User: One residue stands out at this site: a phenylalanine in a loop of the target, right behind a His-Pro-Asp stretch. The target is the toxin HicA from an alphaproteobacterium, and the binder is a nanobody. Here are both sequences, numbered straight along each chain.
Target: MPKRPKTKDIIKRLKSEGYVQKATEGSHKHFVHPDFPGKITVVVSKAEQSIGVLREIYRQAKWKWPPE
Starting binder: QVQLQESGGGLVQAGGSLRVSCAASGRTSRLFFMAWFRQAPGKEREFLAAMNRHGRTLYGDSVRGRFTISRDYAKNSVDLQLDGLRPEDTAVYYCAASERAFGARRLEVYDYWGQGTQVTVSS

Computed backbone of the complex, before any changes:
Amino acid sequence: MPKRPKTKDIIKRLKSEGYVQKATEGSHKHFVHPDFPGKITVVVSKAEQSIGVLREIYRQAKWKWPPE
Amino acid sequence: QVQLQESGGGLVQAGGSLRVSCAASGRTSRLFFMAWFRQAPGKEREFLAAMNRHGRTLYGDSVRGRFTISRDYAKNSVDLQLDGLRPEDTAVYYCAASERAFGARRLEVYDYWGQGTQVTVSS
């Protein structure tokens, strides 16, 4: 049974793939990659992202959906 | 050890199209970026396009809209489709690969290179 990934593991993966945190806005961390436009936003006050936010993170990072 | 082999170069008339392919073999599991560069006589190698292992792409400014990088899973290759070719596109086209997760436009990021394939565009 695949589980929804934890917020900390999403952040760890983003950093390992070259993303850098640029700003924190309240409960939100914004990540950018030097080679690509745009930013990926993670809600850090939650242990797991809502399904909508999680799908958007995966879409932007081009990670396979759904999570394993 | 990673081996890269380009194919698909040749002679084409202006306005024409070619598809160049890069097959990777060896220890490819650590590769993060694959990219295409080119080098015309007397010029420095120029970045054209790159793709990370998730399929996210970026392009050099001079070729934006004309060249398309893609992955061919049946051939296990990373291809560059060259459309709207002009005589100034004449060059040796090189495939490159890197284990680094950033810096995809910079020549020094790439540790693995193919031998190149010649593309010649006649007027």
How does the binder meet that phenylalanine?

Reply: It is Phe36 of the target, and three binder side chains pack against it: Phe33 from CDR1, and Arg56 and Leu58 from CDR2. Around it, binder Phe32, His54 and Ala101 meet target Glu17, while the backbone of CDR3 hydrogen-bonds to target His33 and Asp35. HicA is the toxin half of a bacterial toxin-antitoxin pair. The structures and the direction of every binding change discussed here are computed predictions; no measurement has confirmed them, so whether any of these designs really binds is unknown.

User: Start with L58Y in CDR2 together with F102Y in CDR3. Do these substitutions hurt or help predicted binding?

Reply: They hurt, by a large predicted margin, and the incumbent stays. Leu58 packs on target Asp35 and Phe36, whereas Phe102 only grazes His33, Pro34 and Asp35. The variant has no reliable modelled placement, so its new contacts can't be read. Tyrosine's larger, more polar side chain may suit Leu58's nonpolar spot poorly, but the pair doesn't show which substitution matters more.

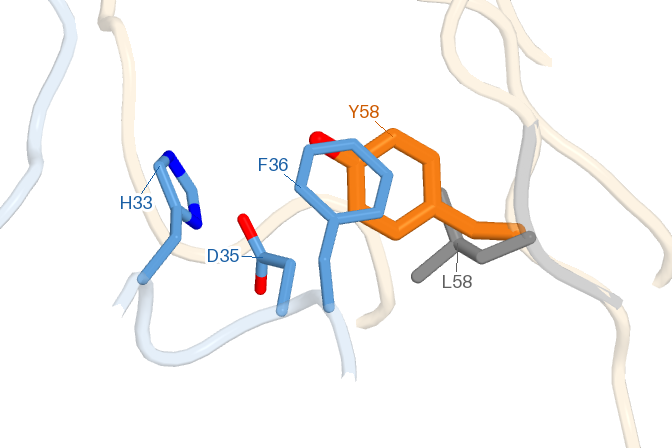
L58Y, laid onto the earlier design's pose, beside target His33, Asp35 and Phe36, with the old side chain gray, the new one orange and the target blue. Dashes in these pictures mark polar contacts in a single prediction; the discussion ignores those that don't recur across predictions.

User: Would you expect F32K and F33L in CDR1, plus H54T in CDR2, to help the binder engage the target?

Reply: No, the prediction is that they hinder engagement, so the incumbent is kept. Phe32 and His54 both contact target Glu17, and His54 also reaches Lys62 and Trp63. In the variant, Lys32 hydrogen-bonds to the backbone of target Ser16, and Thr54 to that of Ala61 while still packing on Lys62. Leu33 loses Phe33's contact with target Phe36, though Phe102 now packs on Pro34. The likely reading is that the new hydrogen bonds don't repay the lost packing and the lost links to Glu17.

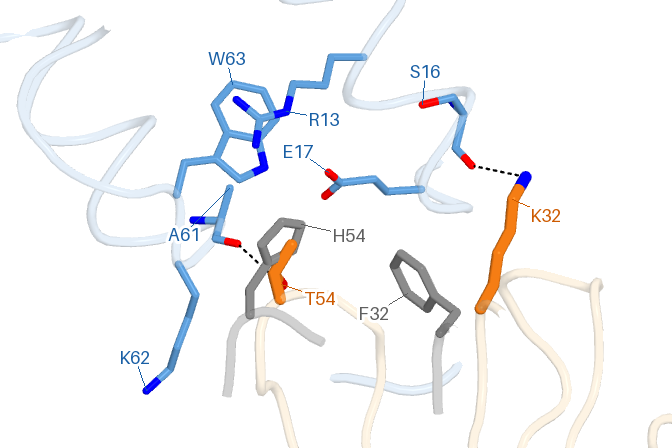
F32K and H54T near target Ser16, Glu17, Ala61, Lys62 and Trp63.

User: Sort F33W with R56S: stronger binder, weaker binder, or no change?

Reply: Weaker binder, and by a wide predicted margin; the incumbent holds. Phe33 packs on target Phe36. Arg56 packs there too and on Lys62, and its side chain hydrogen-bonds to Tyr19 and to the backbone of Pro37. No trustworthy pose emerges for the variant. Serine is short and uncharged, so it probably can't cover what arginine does, but the share owed to Trp33 stays unknown.

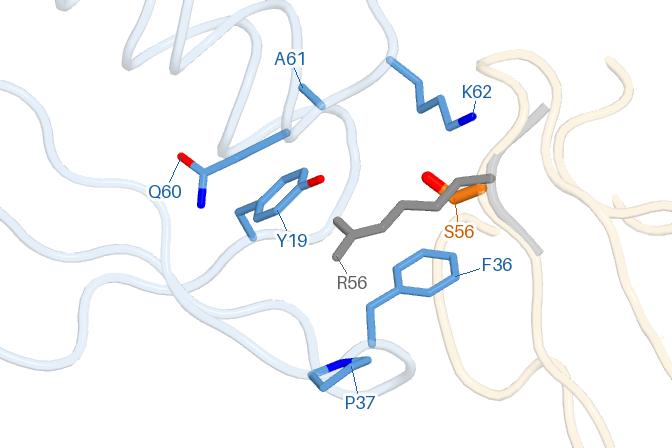
R56S, laid onto the earlier design's pose, near target Tyr19, Phe36, Pro37 and Lys62.

User: Would the variant with F32H in CDR1 and A101H and F102N in CDR3 bind better or worse than the incumbent?

Reply: Worse, according to the prediction, so nothing is carried forward. Phe32 and Ala101 pack on target Glu17, and Ala101's backbone also hydrogen-bonds to His33; Phe102 makes only light contact. The model is unsure where the variant sits, which leaves its contacts unreadable. All three new side chains are more polar than the ones they replace, which may weaken packing here, though the three effects can't be separated.

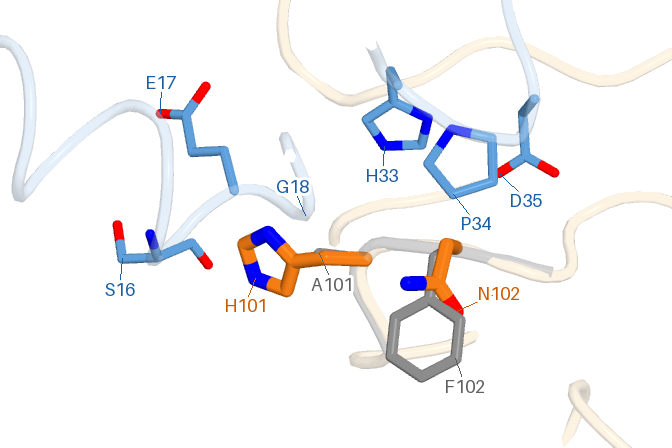
A101H and F102N near target Glu17, His33, Pro34 and Asp35.

User: In CDR2, do H54K and R56W together hurt or help?

Reply: They hurt, and the predicted loss is large; the incumbent remains. His54 hydrogen-bonds to target Glu17 and packs on Glu17, Lys62 and Trp63, while Arg56 links to Tyr19, Phe36, Pro37 and Lys62. The variant's pose is too uncertain to show what replaces these. Tryptophan is large and aromatic but lacks arginine's charge and much of its hydrogen-bonding capacity, a plausible part of the loss. Lys54's own effect is not isolated.

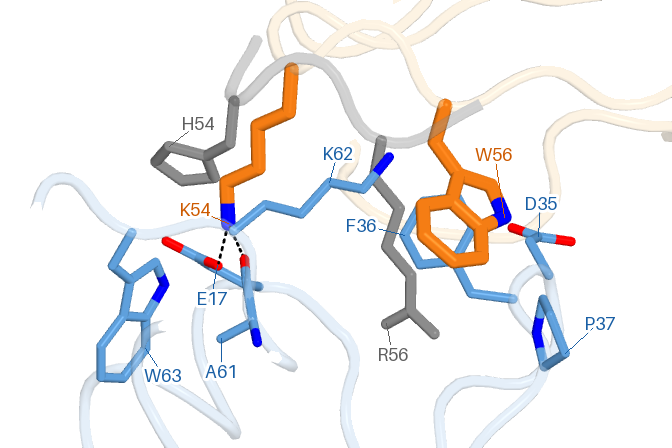
H54K and R56W near target Glu17, Phe36, Lys62 and Trp63.

User: Would you expect G103H and A104N, side by side in CDR3, to help engagement?

Reply: No, they should hinder it strongly, and the incumbent is unchanged. Gly103 and Ala104 each use their own backbone to hydrogen-bond to target Asp35. Neither bond can be checked in the variant, because its placement is unresolved. The larger side chains might disturb that stretch of backbone, but this is a tentative inference, and the pair doesn't say which position is sensitive.

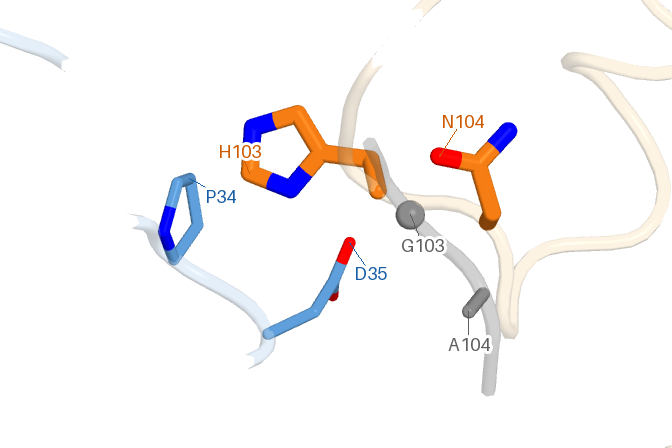
G103H and A104N beside target Pro34 and Asp35.

User: Which bin suits F32Y, F33Y and L58A: stronger, weaker, or no change?

Reply: Weaker binder, as predicted, so the incumbent carries on. Phe32 packs on target Glu17, Phe33 on Phe36, and Leu58 on both Asp35 and Phe36. The variant's contacts can't be read with confidence. Alanine offers much less nonpolar surface than leucine, which may contribute, but the two tyrosines could matter as well.

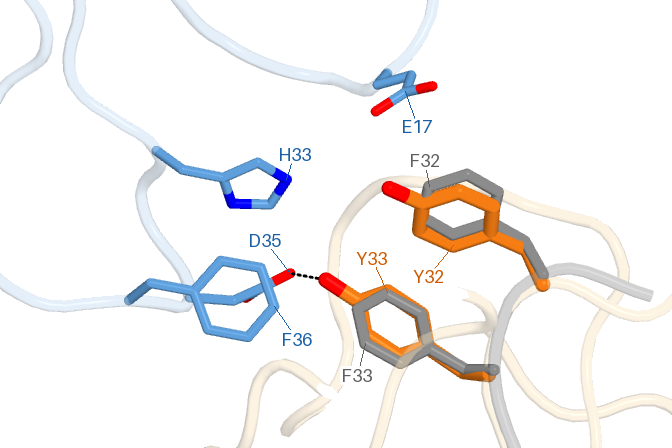
F32Y and F33Y near target Glu17, His33, Asp35 and Phe36.

User: Would R56Y with F102L bind better or worse than the incumbent?

Reply: Worse, on the prediction; both substitutions are dropped. Tyr56 keeps Arg56's packing on target Phe36 and Lys62, but it loses the hydrogen bonds to Tyr19 and to the backbone of Pro37, gaining one to the backbone of Gln60. Leu102 packs on Pro34, where Phe102 had only grazed it. Arginine's lost polar contacts are the likelier cost, although two substitutions changed at once.

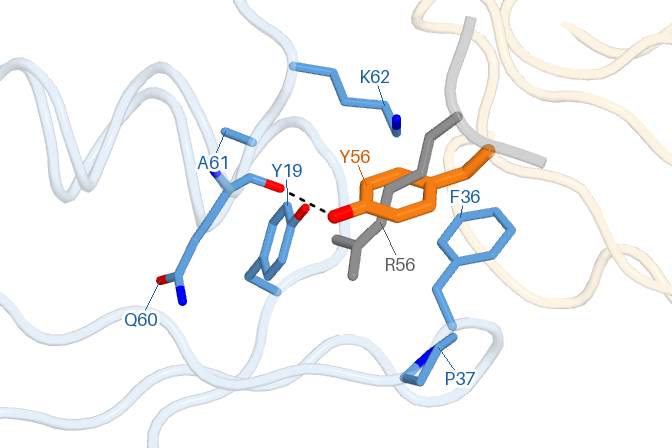
R56Y near target Tyr19, Phe36, Pro37, Gln60 and Lys62.

User: R105F changes CDR3 alone. Hurt or help?

Reply: It hurts, by prediction, and the incumbent stays. Arg105 lightly touches target Asp35, and so does Phe105; elsewhere, Phe102 gains packing on Pro34. The contacts therefore don't account for the loss. One inference is that removing a positive charge near the negative Asp35 costs some attraction.

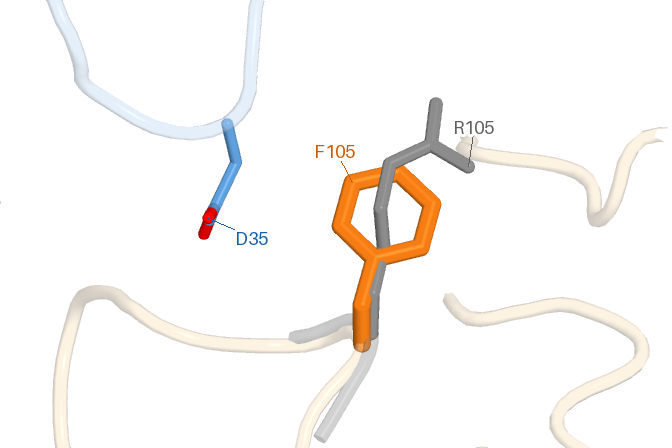
R105F near target Asp35.

User: Would you expect N52D in CDR2 and G103Y in CDR3 to help the binder engage?

Reply: Yes, together they should help, and both are carried into the new incumbent. Tyr103 keeps the backbone hydrogen bond to target Asp35 and adds packing on Pro34, which glycine, having no side chain, could not do. Asp52 packs on Phe36, where Asn52 barely reached it. Arg56 loses its bond to the backbone of Pro37. The tyrosine's ring against proline is a reasonable source of the gain, but the pair leaves the credit unassigned.

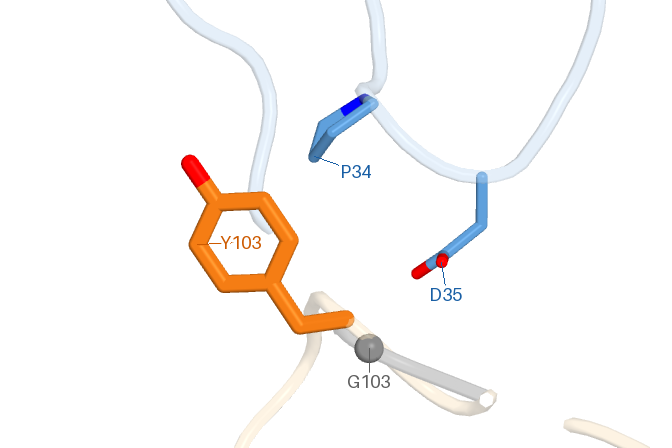
G103Y beside target Pro34 and Asp35.

User: On that new incumbent, sort F32Y, F33Y and Y103D: stronger, weaker, or no change?

Reply: Weaker binder, the prediction says, so the incumbent is retained. Tyr32 still packs on target Glu17, and Tyr33 still packs on Phe36 while adding a hydrogen bond to Asp35. Asp103 keeps the backbone bond to Asp35 but loses Tyr103's packing on Pro34. It also puts a negative charge close to Asp35, so repulsion is a probable contributor.

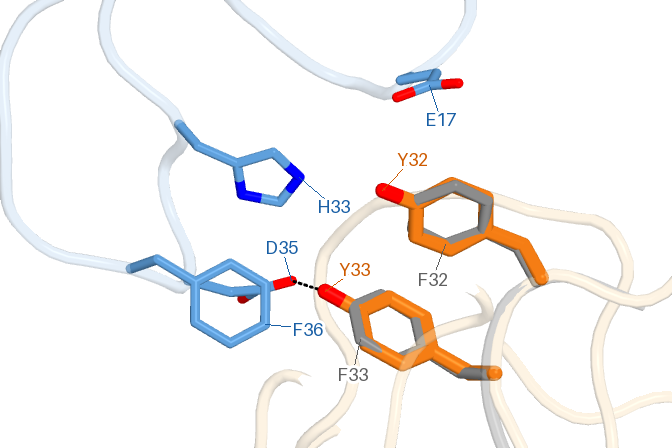
F32Y and F33Y near target Glu17, His33, Asp35 and Phe36.

User: Now R53I in CDR2 with R100K and D111Q in CDR3. Better or worse than the incumbent?

Reply: Better, in the prediction, and all three are carried forward. The contacts explain little of it. Arg53 has no lasting contact with the target, and Ile53 just brushes Glu17; positions 100 and 111 stay clear of the target before and after. The improvement belongs to the set, with no single substitution identified as its source.

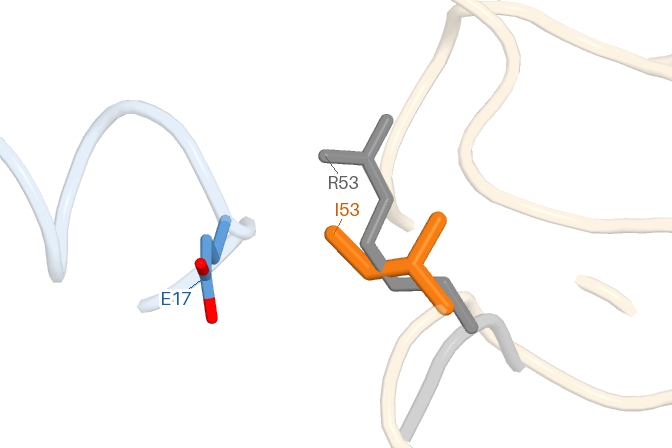
R53I near target Glu17.

User: Do F33I, A101L and Y103H, spread over CDR1 and CDR3, hurt or help?

Reply: They hurt, with a large predicted drop, and the incumbent survives. Phe33 packs on target Phe36; Ala101 packs on Glu17 and its backbone bonds to His33; Tyr103 packs on Pro34 and its backbone bonds to Asp35. The variant's modelled position is not dependable enough to show which of these persist. Isoleucine lacks the aromatic ring that Phe33 sets against Phe36, a possible factor among three.

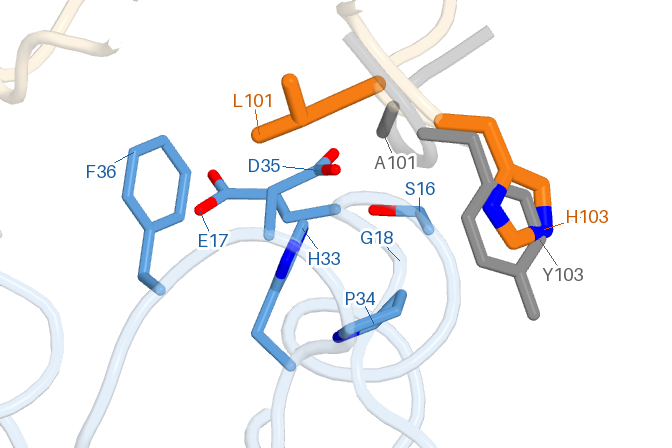
A101L and Y103H near target Glu17, His33, Pro34 and Asp35.

User: Would F32K, H54F and R56Y help engagement?

Reply: No, they should hinder it severely; none is kept. Phe32 packs on target Glu17, His54 packs and hydrogen-bonds there, and Arg56 bonds to Tyr19 while packing on Phe36 and Lys62. What becomes of these contacts is unclear, since the variant has no settled pose. Phenylalanine's side chain can't form His54's hydrogen bond to Glu17, which may be part of the cost.

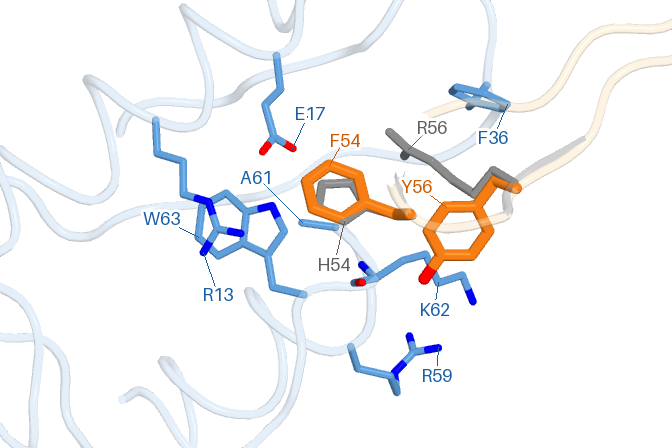
H54F and R56Y, laid onto the earlier design's pose, near target Glu17, Phe36, Lys62 and Trp63.

User: F102A trims one CDR3 side chain. Stronger, weaker, or no change?

Reply: Stronger binder, by prediction, and Ala102 joins the incumbent. Phe102 skims target Gly18, His33, Pro34 and Asp35 without settling on any of them; Ala102 packs on Pro34. A small side chain may simply fit this spot more closely than a bulky ring. As the only change, F102A gets the credit.

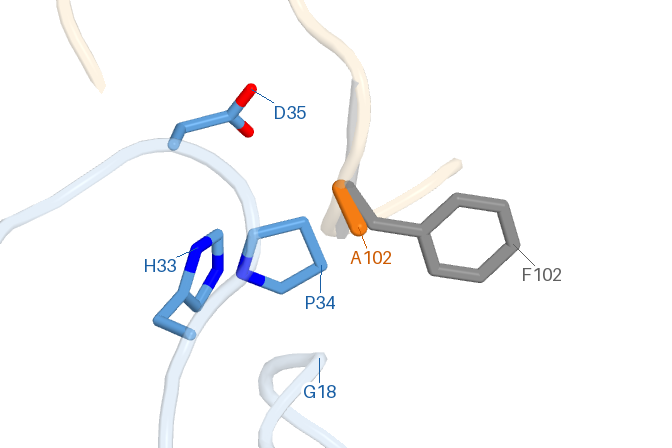
F102A near target Gly18, His33, Pro34 and Asp35.

User: Would F33L on its own bind better or worse than the incumbent?

Reply: Worse, it is predicted, so Phe33 stays. Phe33 packs on target Phe36, while Leu33 keeps no stable contact with the target. Leucine is nonpolar too, so the missing aromatic ring is the likely difference.

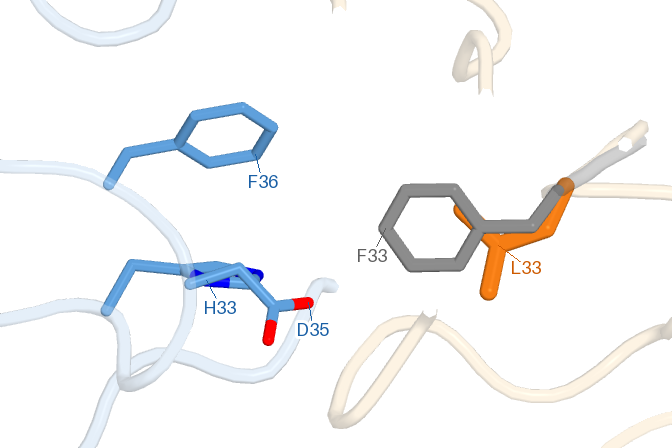
F33L near target His33, Asp35 and Phe36.

User: Do F33Y, L58A and Y103R together hurt or help?

Reply: They hurt, with a large predicted loss, and the incumbent is untouched. There are gains: Tyr33 still packs on target Phe36 and hydrogen-bonds to His33, and Arg105 forms a salt bridge with Asp35. But Ala58 scarcely touches Asp35 and Phe36, Arg103 keeps the packing on Pro34 without the backbone bond to Asp35, and Ala102 leaves Pro34. The added polar contacts probably don't make up for what is lost.

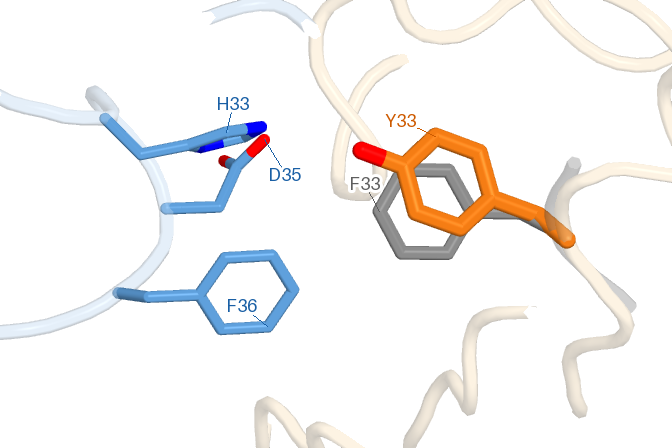
F33Y near target His33, Asp35 and Phe36.

User: Would you expect D52N with Y103R to help?

Reply: No, the pair is predicted to hinder engagement, so Asp52 and Tyr103 remain. Asn52 grazes target Phe36 just as Asp52 does. Arg103 keeps the backbone bond to Asp35 but not the packing on Pro34, and Arg56 gains a bond to the backbone of Gln60. Losing the tyrosine's aromatic packing is the likelier cause, though Asn52 is not ruled out.

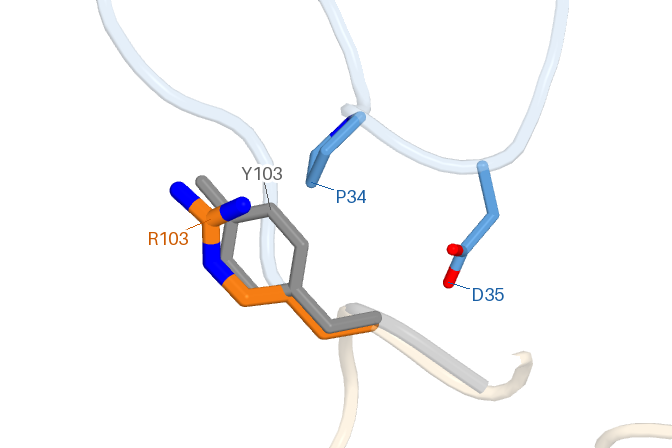
Y103R beside target Pro34 and Asp35.

User: And L58A by itself: stronger, weaker, or no change?

Reply: Weaker binder, in the prediction, and Leu58 is kept. Leu58 packs on target Asp35 and Phe36; Ala58 only just touches them. The shorter side chain probably leaves too little nonpolar surface against the target.

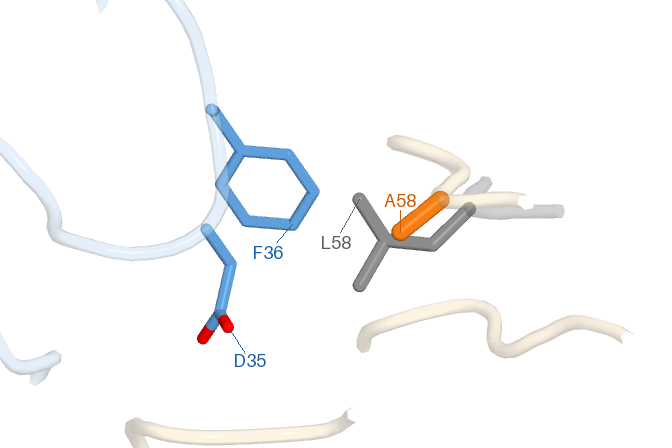
L58A near target Asp35 and Phe36.

User: Which design is the overall best?

Reply: The incumbent set by F102A, which also carries N52D, G103Y, R53I, R100K and D111Q. It is predicted to bind far better than the starting design, and its modelled interface is confident.
Final binder: QVQLQESGGGLVQAGGSLRVSCAASGRTSRLFFMAWFRQAPGKEREFLAAMDIHGRTLYGDSVRGRFTISRDYAKNSVDLQLDGLRPEDTAVYYCAASEKAAYARRLEVYQYWGQGTQVTVSS

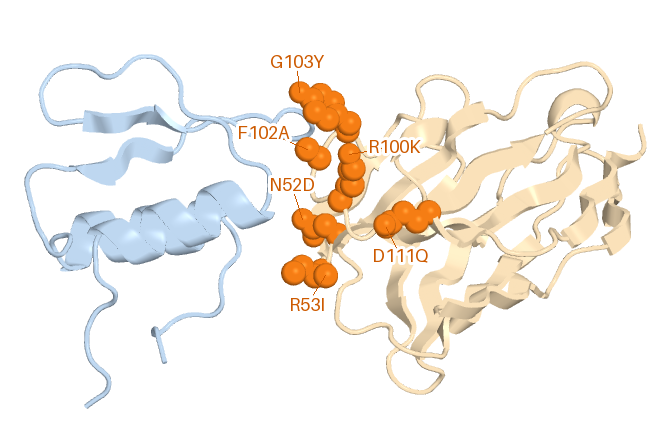
The whole final complex, target pale blue and binder pale orange, with the side chains that differ from the start as orange spheres.

User: What, then, does this target want from a binder?

Reply: The predictions favor a nonpolar cluster around target Phe36, framed by specific polar contacts. At binder position 33, keep an aromatic: leucine alone is worse. Tyrosine there holds the packing on Phe36, but it was only tried in losing combinations. At 58, keep leucine; alanine alone is worse, and tyrosine fell far behind alongside another change.

Towards target Glu17, Phe32 and His54 are best left alone, since every combination replacing either one lost, though neither was tested singly. Arg56 deserves the same caution: it bonds to Tyr19 and packs on Phe36 and Lys62, and serine, tryptophan and tyrosine all appeared in weaker variants.

In CDR3, favor a small side chain at 102, where alanine alone helps, and tyrosine at 103, which can pack on Pro34 while its backbone bonds to Asp35. Avoid a negative charge at 103, close to Asp35; arginine and histidine there also came with losses. Keep Ala101 and Ala104 small as a precaution, because larger residues at either place appeared only in losing combinations. Arg105 is worth keeping, as phenylalanine alone is worse. The gain from Ile53, Lys100 and Gln111 is best treated as a package whose cause the contacts don't reveal.